Scientist: The target is a bacterial HTH arsR-type domain-containing protein: MPELDPIIHAPNRLRICAMLATSAELDFRLLKAQLDVSDSVLSKQLKALEDANYIEAKKRSYNGRPRTWVSLTDLGQLAFNNHVAALKSIINND

The starting binder is a nanobody: DVQLVESGGGSVQAGGSLRLSCAASGRTLSDYVMAWFRQAPGKEREFVVAIIWSSGRTSYADSVKGRFTISVDNAKDTVYLQMNSLKPEDTAVYYCAAVLKEFFNLANFEYWGLGTQVTVSS

Predicted complex (target, then binder):
């Protein structure tokens, strides 16, 4: 039986993973806007996911300004899929 | 139902290379995520790299990217860790670990080897 992932199972981290599962890469600014949180709150959430190797963060210049782009790793995608399966099992009383 | 035995550890000078082996026993190894973790004295155990056996897809910790390579040999039921450009900071006991793909999360590795020591001197 899949278990809930303690790293993903937090409101903001779950939403981050869900957004990244449907997009190849997302900009830090877009994530911040969608979550409606401060820079420091988002950075802390992303660091937790990055420390688990579930996401990659890359800095790229855009019009001479550094922009942070975030994507799920292959492990991150697998962990998220398993977490969704665990949630479905709980909801369905399996 | 999986037993893991690491080998290939030893002492090497900075800049050198080592290859670790993890002999795995069990059925349906293709259903597993295999990983290497390491633990230096006085530090928490940390993730190094994993491979999804069936697909060959890998994920590396930033500290080892470009220097370490994980691979599997289906014929020998063995996972390898090729470690190049070794640094004193890589000194640790290295552990092989496994979990079923469908149960994978980073905190949920079920099977562990006893570890093999790697020492990198400057």
């Amino acid at each position: 039986m899949p278990e809930l992932d303690p790293i993903i199972h937090a409101p903001n981290r779950l939403r981050i993973c869900a957004m990244l599962a449907t997009s190849a890469e997302l900009d830090f600014r877009l994530l911040k806007a969608q979550l409606d949180v401060s820079d420091s709150v988002l950075s802390k959430q992303l660091k937790a996911l990055e420390d688990a190797n579930y996401i990659e963060a890359k800095k790229r210049s855009y019009n001479g300004r550094p922009r942070t782009w975030v994507s799920l790793t292959d492990l991150g995608q697998l962990a998220f899929n398993n977490h969704v399966a665990a949630l479905k099992s709980i909801i369905n009383n399996d | 139902d999986v037993q893991l035995v690491e080998s290939g550890g030893g002492s090497v000078q900075a800049g050198g290379s080592l290859r670790l082996s993890c002999a795995a026993s069990g059925r349906t190894l293709s259903d597993y995520v295999m990983a290497w973790f390491r633990q230096a004295p006085g530090k928490e155990r940390e993730f190094v790299v994993a491979i999804i056996w069936s697909s060959g897809r890998t994920s590396y910790a930033d500290s080892v990217k470009g220097r370490f390579t994980i691979s599997v040999d289906n014929a020998k039921d063995t996972v390898y860790l090729q470690m190049n450009s070794l640094k004193p900071e890589d000194t640790a006991v290295y552990y092989c670990a496994a979990v079923l793909k469908e149960f994978f999360n980073l905190a949920n590795f079920e099977y562990w080897g006893l570890g093999t020591q790697v020492t990198v001197s400057s």

How does it sit?

Colleague: All structures and outcomes here are computed, inferred from how a structure prediction model rates the interface, and none is measured. Numbering runs sequentially along each chain, without an antibody scheme.

The binder's CDR2 and framework Phe47 lie against the target's helix around Asp74, Leu75 and Leu78. CDR3 meets that helix too, and reaches the target's Ala52, Tyr54 and N-terminal loop. Each round alters the binder's best design so far, called the parent.

Scientist: The first round is p.Leu106Ile, in CDR3. The leucine rests against the target's Ala52 and Tyr54, with a backbone hydrogen bond to Tyr54. What happens?

Colleague: Predicted affinity rises, and this becomes the parent. Isoleucine keeps the same partners and hydrogen bond, so the contacts don't explain the gain. Branching nearer the backbone may fit the site better.

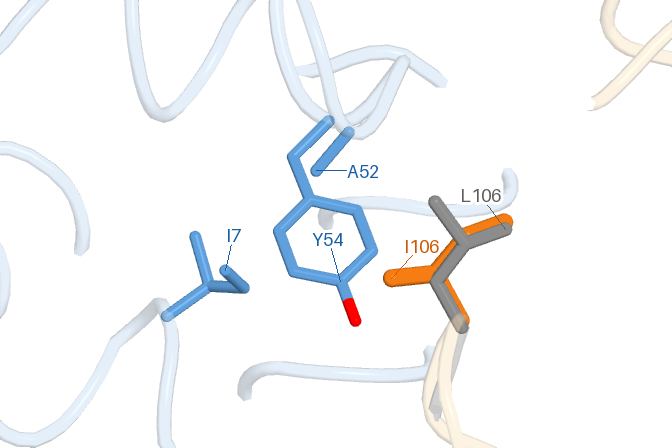
Change p.Leu106Ile beside Ala52 and Tyr54, with old side chains gray, new ones orange and target residues blue. Each close-up shows one of several predicted models, with close polar atoms joined by dashes; the description keeps to bonds found in a majority of the models.

Scientist: Next come p.Lys101Phe and p.Phe103His, both in CDR3. Lys101 lies against the target's Leu78 and makes a backbone hydrogen bond to Asn82, while Phe103 covers the target's Met1 and Pro2.

Colleague: The pair scores about level with the parent, which stays. Phe101 keeps both of lysine's interactions, neither of which requires a charge. His103 trades the nonpolar contact for a hydrogen bond to the backbone of the target's Met1.

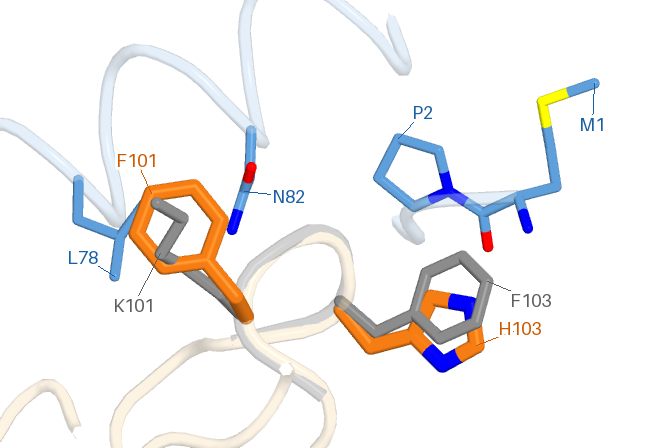
Changes p.Lys101Phe and p.Phe103His near the target's Met1, Pro2, Leu78 and Asn82.

Scientist: What about p.Asn105Tyr with p.Ile106Asn? In CDR3, Asn105 touches the target's Asp5, and Ile106 sits against Ala52 and Tyr54.

Colleague: That is a large predicted loss, and the binder can no longer be placed reliably. Tyrosine may be too bulky, or asparagine too polar to replace isoleucine, but this round cannot separate them.

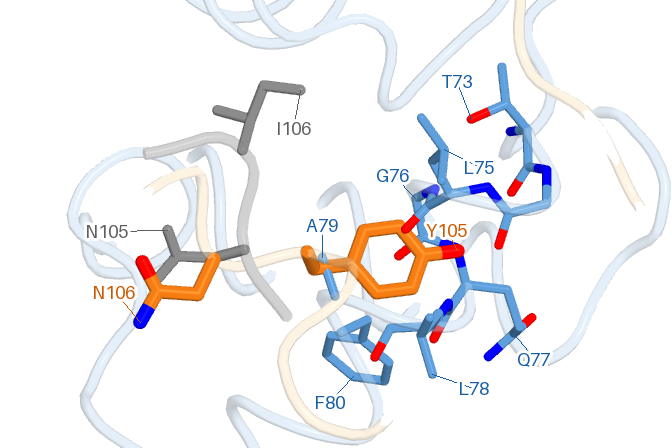
Changes p.Asn105Tyr and p.Ile106Asn laid onto the parent's pose, with target residues Thr73 to Phe80.

Scientist: And p.Asn105Ser alone, at that contact with the target's Asp5?

Colleague: Predicted affinity holds about steady, so asparagine stays. Serine only grazes the target's Asp5 and Tyr54, which suggests that the asparagine's contact contributes little.

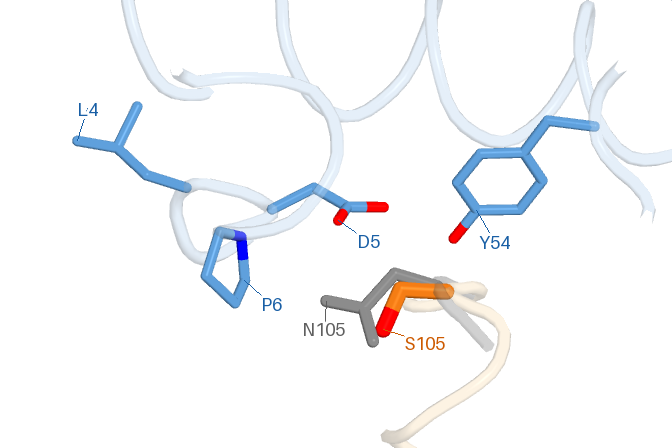
Change p.Asn105Ser near the target's Asp5 and Tyr54.

Scientist: Take p.Ile106Val, where isoleucine meets the target's Ala52 and Tyr54.

Colleague: The variant is expected to be a weaker binder and is set aside. Valine keeps both partners and the backbone hydrogen bond. It branches like isoleucine but has one carbon fewer, so it probably fills the space less well.

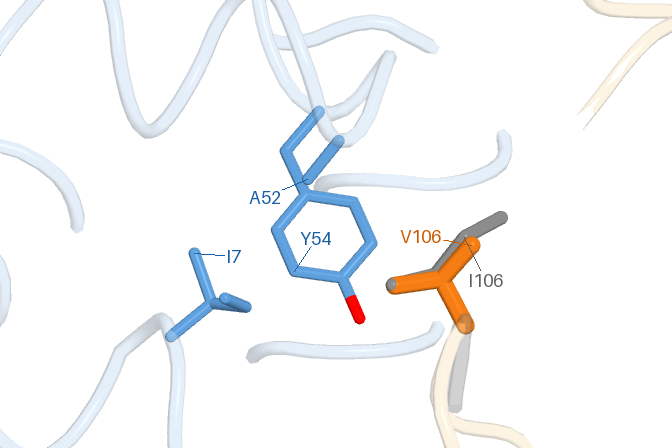
Change p.Ile106Val beside the target's Ile7, Ala52 and Tyr54.

Scientist: Now p.Phe104Trp with p.Asn108Pro, in CDR3. Phe104 nestles among the target's Tyr54, Leu75, Leu78 and Ala79, with a backbone hydrogen bond to Asn82. Asn108 just brushes the target's Glu3.

Colleague: Together they are expected to hurt badly, and the model finds no dependable placement. The larger ring could crowd that hydrophobic patch, or proline could distort the loop. Either might suffice.

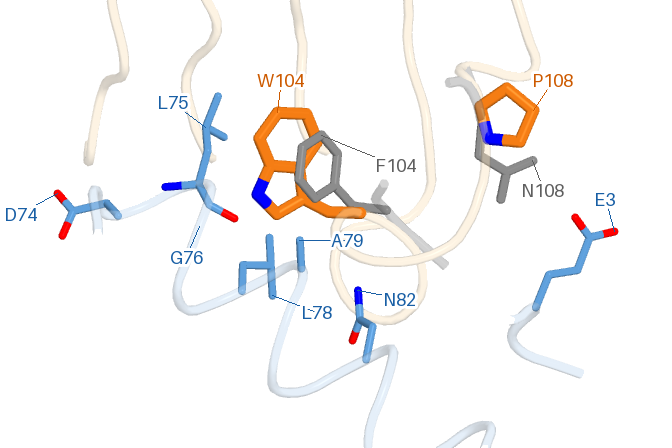
Changes p.Phe104Trp and p.Asn108Pro laid onto the parent's pose, with the target's Glu3, Leu75, Leu78, Ala79 and Asn82.

Scientist: Suppose p.Lys101Phe is paired with p.Asn105Ser. The old residues meet the target's Leu78 and Asn82, and its Asp5, respectively.

Colleague: There is no clear predicted gain or loss, and the parent stands. Phe101 preserves lysine's contacts, Ser105 hydrogen-bonds to the target's Asp5, and the binder's Glu102 adds a backbone hydrogen bond to the target's Asn82. Extra hydrogen bonds need not help, perhaps because they replace bonds to water.

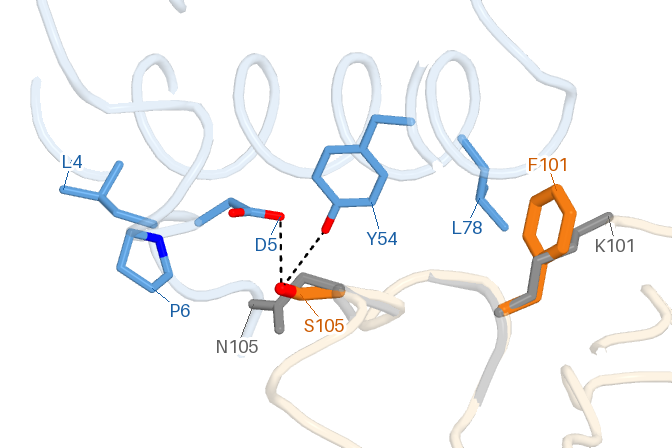
Changes p.Lys101Phe and p.Asn105Ser near the target's Asp5, Tyr54 and Leu78.

Scientist: How do p.Arg57Tyr and p.Ile106Glu fare? Arg57, in CDR2, lies along the target's Asp74 and forms a salt bridge with it. Ile106 contacts the target's Ala52 and Tyr54.

Colleague: Predicted affinity falls sharply, leaving the binding mode uncertain. The pair removes a salt bridge and puts a charge at a largely nonpolar contact. Both are plausible causes, and neither is isolated.

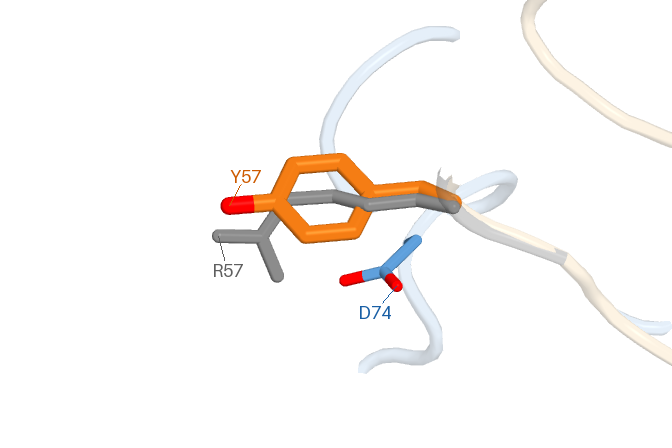
Change p.Arg57Tyr laid onto the parent's pose, beside the target's Asp74.

Scientist: Then there is p.Phe103His with p.Asn105Ser, where the parent touches the target's Met1 and Pro2, and its Asp5.

Colleague: They score much like the parent and are not kept. His103 now only skims the target's Asn82, while Ser105 hydrogen-bonds to Asp5. The ring's contact with the target's N-terminus seems dispensable, perhaps because chain ends are often mobile.

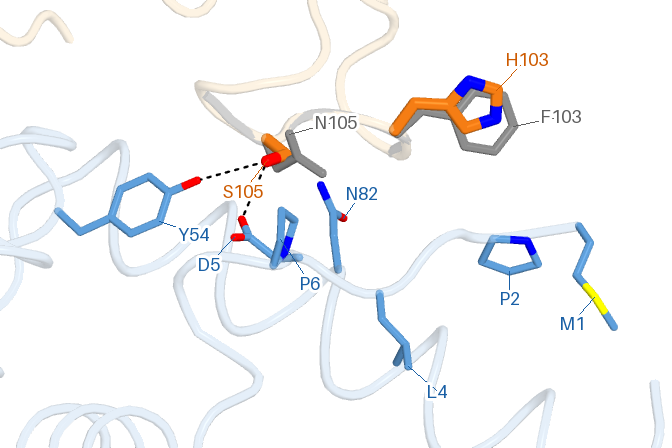
Changes p.Phe103His and p.Asn105Ser near the target's Met1, Pro2, Asp5 and Asn82.

Scientist: What of p.Arg57Leu with p.Asn105Leu? Arginine bridges to the target's Asp74, and asparagine touches its Asp5.

Colleague: Predicted affinity is essentially unchanged, so the parent remains. Each leucine rests against the same aspartate as before, and the binder's Ser59 gains a hydrogen bond to the backbone of the target's Leu75. The salt bridge is gone, so it appears replaceable in this combination.

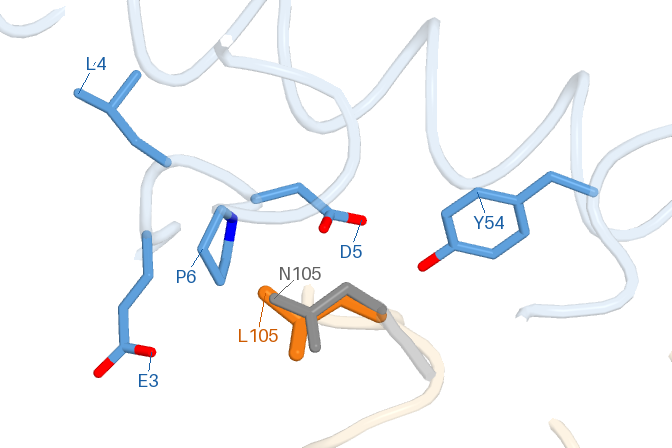
Change p.Asn105Leu near the target's Leu4, Asp5, Pro6 and Tyr54.

Scientist: Consider p.Phe104Val with p.Ile106His. Phe104 sits among the target's Tyr54, Leu75, Leu78 and Ala79, and Ile106 adjoins Ala52 and Tyr54.

Colleague: This variant scores far below the parent, with no trustworthy bound arrangement. Valine may leave a gap where the ring was, and histidine brings a polar ring to an aliphatic position. The loss cannot be assigned to either alone.

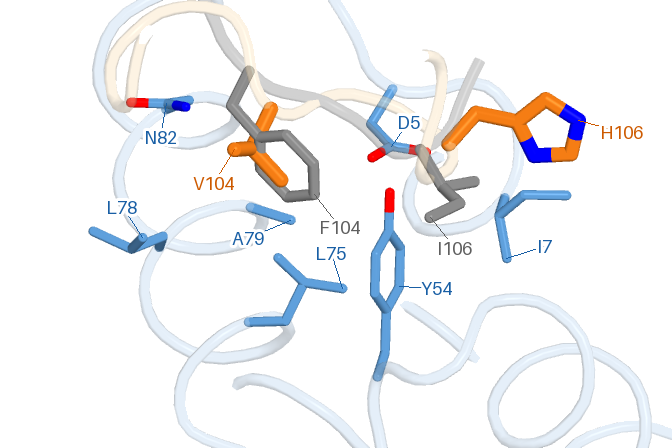
Changes p.Phe104Val and p.Ile106His with the target's Tyr54, Leu75, Leu78 and Ala79.

Scientist: In CDR2, we have p.Thr58Leu and p.Ser59Thr. Thr58 hardly reaches the target's Asp74, and Ser59 lies against its Leu75.

Colleague: The result is expected to be a stronger binder, and it becomes the parent with both changes. Leu58 still only grazes Asp74. Thr59 contacts the target's Thr73 as well as Leu75, and hydrogen-bonds to the Leu75 backbone. That points toward Thr59, though this round alone cannot give it the credit.

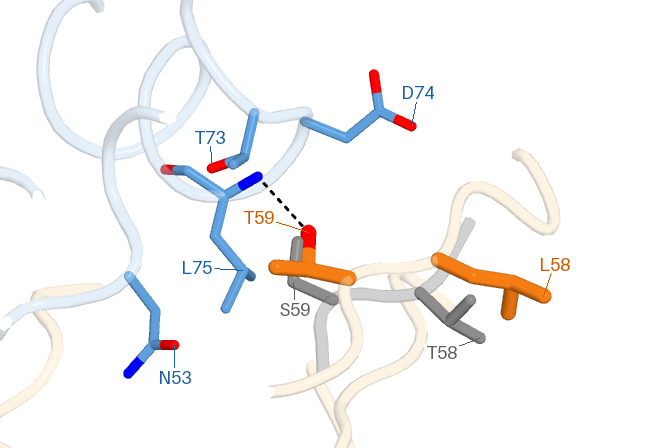
Changes p.Thr58Leu and p.Ser59Thr beside the target's Thr73, Asp74 and Leu75.

Scientist: On that parent, what does p.Arg57Thr do? The arginine still has its salt bridge to the target's Asp74.

Colleague: It brings a steep predicted loss, and the model cannot settle on a placement. Charge alone is an incomplete explanation, since leucine was tolerated here, albeit with another change and an earlier parent. Threonine may be too short to maintain contact with Asp74.

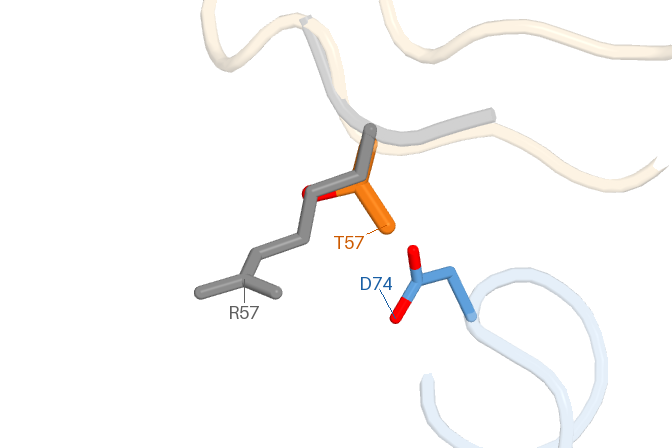
Change p.Arg57Thr laid onto the parent's pose, beside the target's Asp74.

Scientist: And p.Phe103Leu, where the ring covers the target's Met1 and Pro2?

Colleague: It is expected to make little difference, and phenylalanine stays. Leucine touches the same residues. Along with the histidine variants, that suggests an undemanding position.

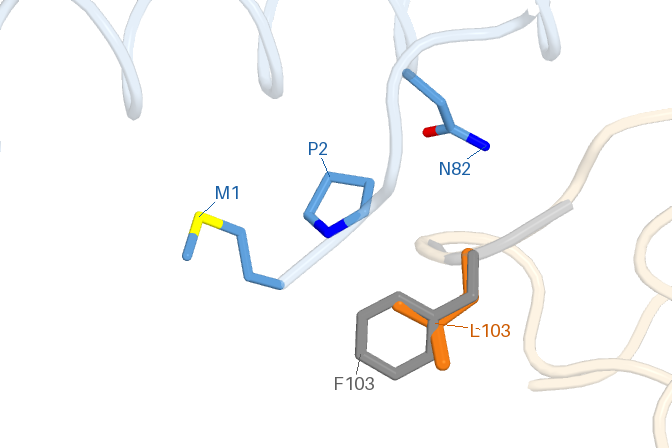
Change p.Phe103Leu near the target's Met1, Pro2 and Asn82.

Scientist: Next are p.Glu102Leu and p.Ile106Pro, in CDR3. Glu102 lightly touches the target's Pro2 and Asn82. Ile106 meets its Ala52 and Tyr54, with the backbone hydrogen bond to Tyr54.

Colleague: Predicted affinity falls a long way, and the modelled complex becomes unreliable. Proline restricts the backbone and has no amide hydrogen to donate, so it could disrupt the bond to Tyr54. A contribution from Leu102 cannot be excluded.

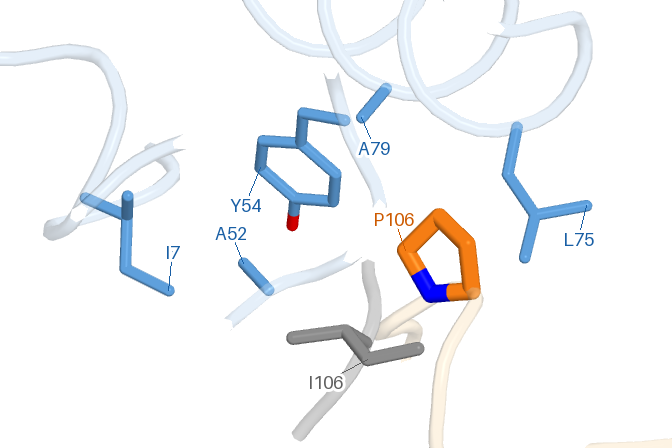
Change p.Ile106Pro with the target's Ile7, Ala52 and Tyr54.

Scientist: How about p.Asn105Glu, where asparagine touches the target's Asp5?

Colleague: That change alone is expected to hurt severely, with no credible pose to inspect. Repulsion from Asp5 is one possibility, and glutamate's length is another, given that uncharged serine and leucine were tolerated.

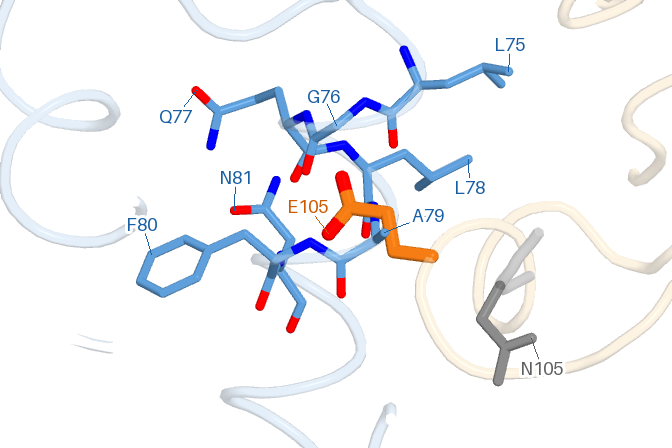
Change p.Asn105Glu laid onto the parent's pose, with target residues Leu75 to Asn81.

Scientist: What follows from p.Thr59Ser, with Leu58 left in place? The threonine contacts the target's Thr73 and Leu75 and hydrogen-bonds to the Leu75 backbone.

Colleague: It scores below the parent, so threonine stays. Serine keeps the Leu75 contact but loses Thr73 and the hydrogen bond. This isolates a contribution from Thr59, whose methyl group probably adds contact and helps orient the hydroxyl.

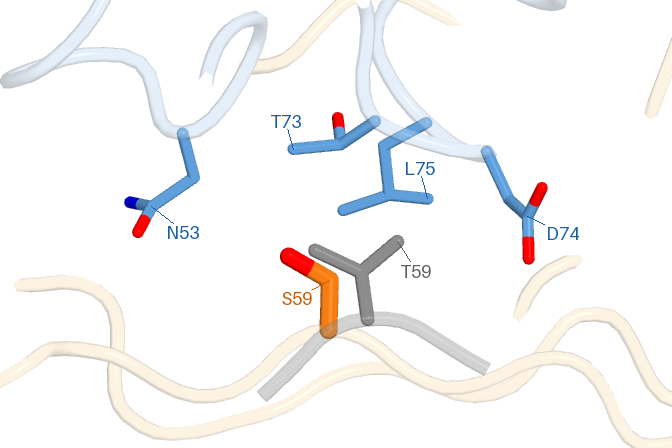
Change p.Thr59Ser beside the target's Thr73, Asp74 and Leu75.

Scientist: And p.Asn105Lys, again at the contact with the target's Asp5?

Colleague: The predicted loss is large, and the binder's position is left unresolved. Lysine might have paired with Asp5, yet it fares poorly, as glutamate does. Simple repulsion cannot explain both, so I infer that a long, charged side chain fits badly here, whatever its sign.

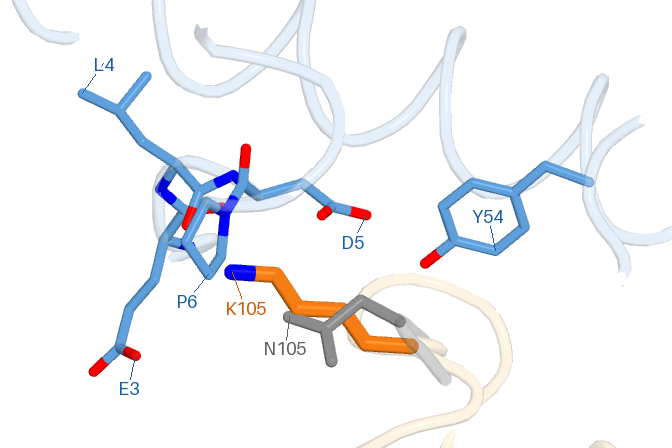
Change p.Asn105Lys laid onto the parent's pose, near the target's Glu3, Asp5 and Tyr54.

Scientist: Which design is best overall?

Colleague: The one carrying p.Thr58Leu, p.Ser59Thr and p.Leu106Ile. It scores far above the start, and its interface is predicted with confidence. Its sequence is: DVQLVESGGGSVQAGGSLRLSCAASGRTLSDYVMAWFRQAPGKEREFVVAIIWSSGRLTYADSVKGRFTISVDNAKDTVYLQMNSLKPEDTAVYYCAAVLKEFFNIANFEYWGLGTQVTVSS

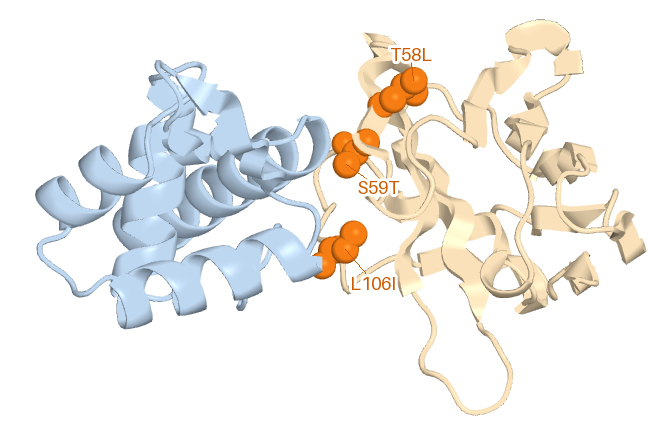
The final complex, with the target pale blue, the binder pale orange and side chains that differ from the start as orange spheres.

Scientist: So what does this target want from a binder?

Colleague: The predictions favor close nonpolar cover of the target's Ala52, Tyr54, Leu75, Leu78 and Ala79, supported by backbone hydrogen bonds to Tyr54, Leu75 and Asn82. On the binder, that means isoleucine at 106 over leucine or valine, and threonine at 59 over serine. Phe104 looks central, although it was only replaced alongside other changes. At 57 they favor enough reach to meet the target's Asp74, as arginine has and leucine may.

Binder positions 101 and 103 appear permissive, and Leu58 has no demonstrated benefit of its own. Position 105 accepts uncharged residues of modest size. The predictions argue against glutamate or lysine there, against threonine at 57 and, less certainly because those changes came in pairs, against polar residues or proline at 106.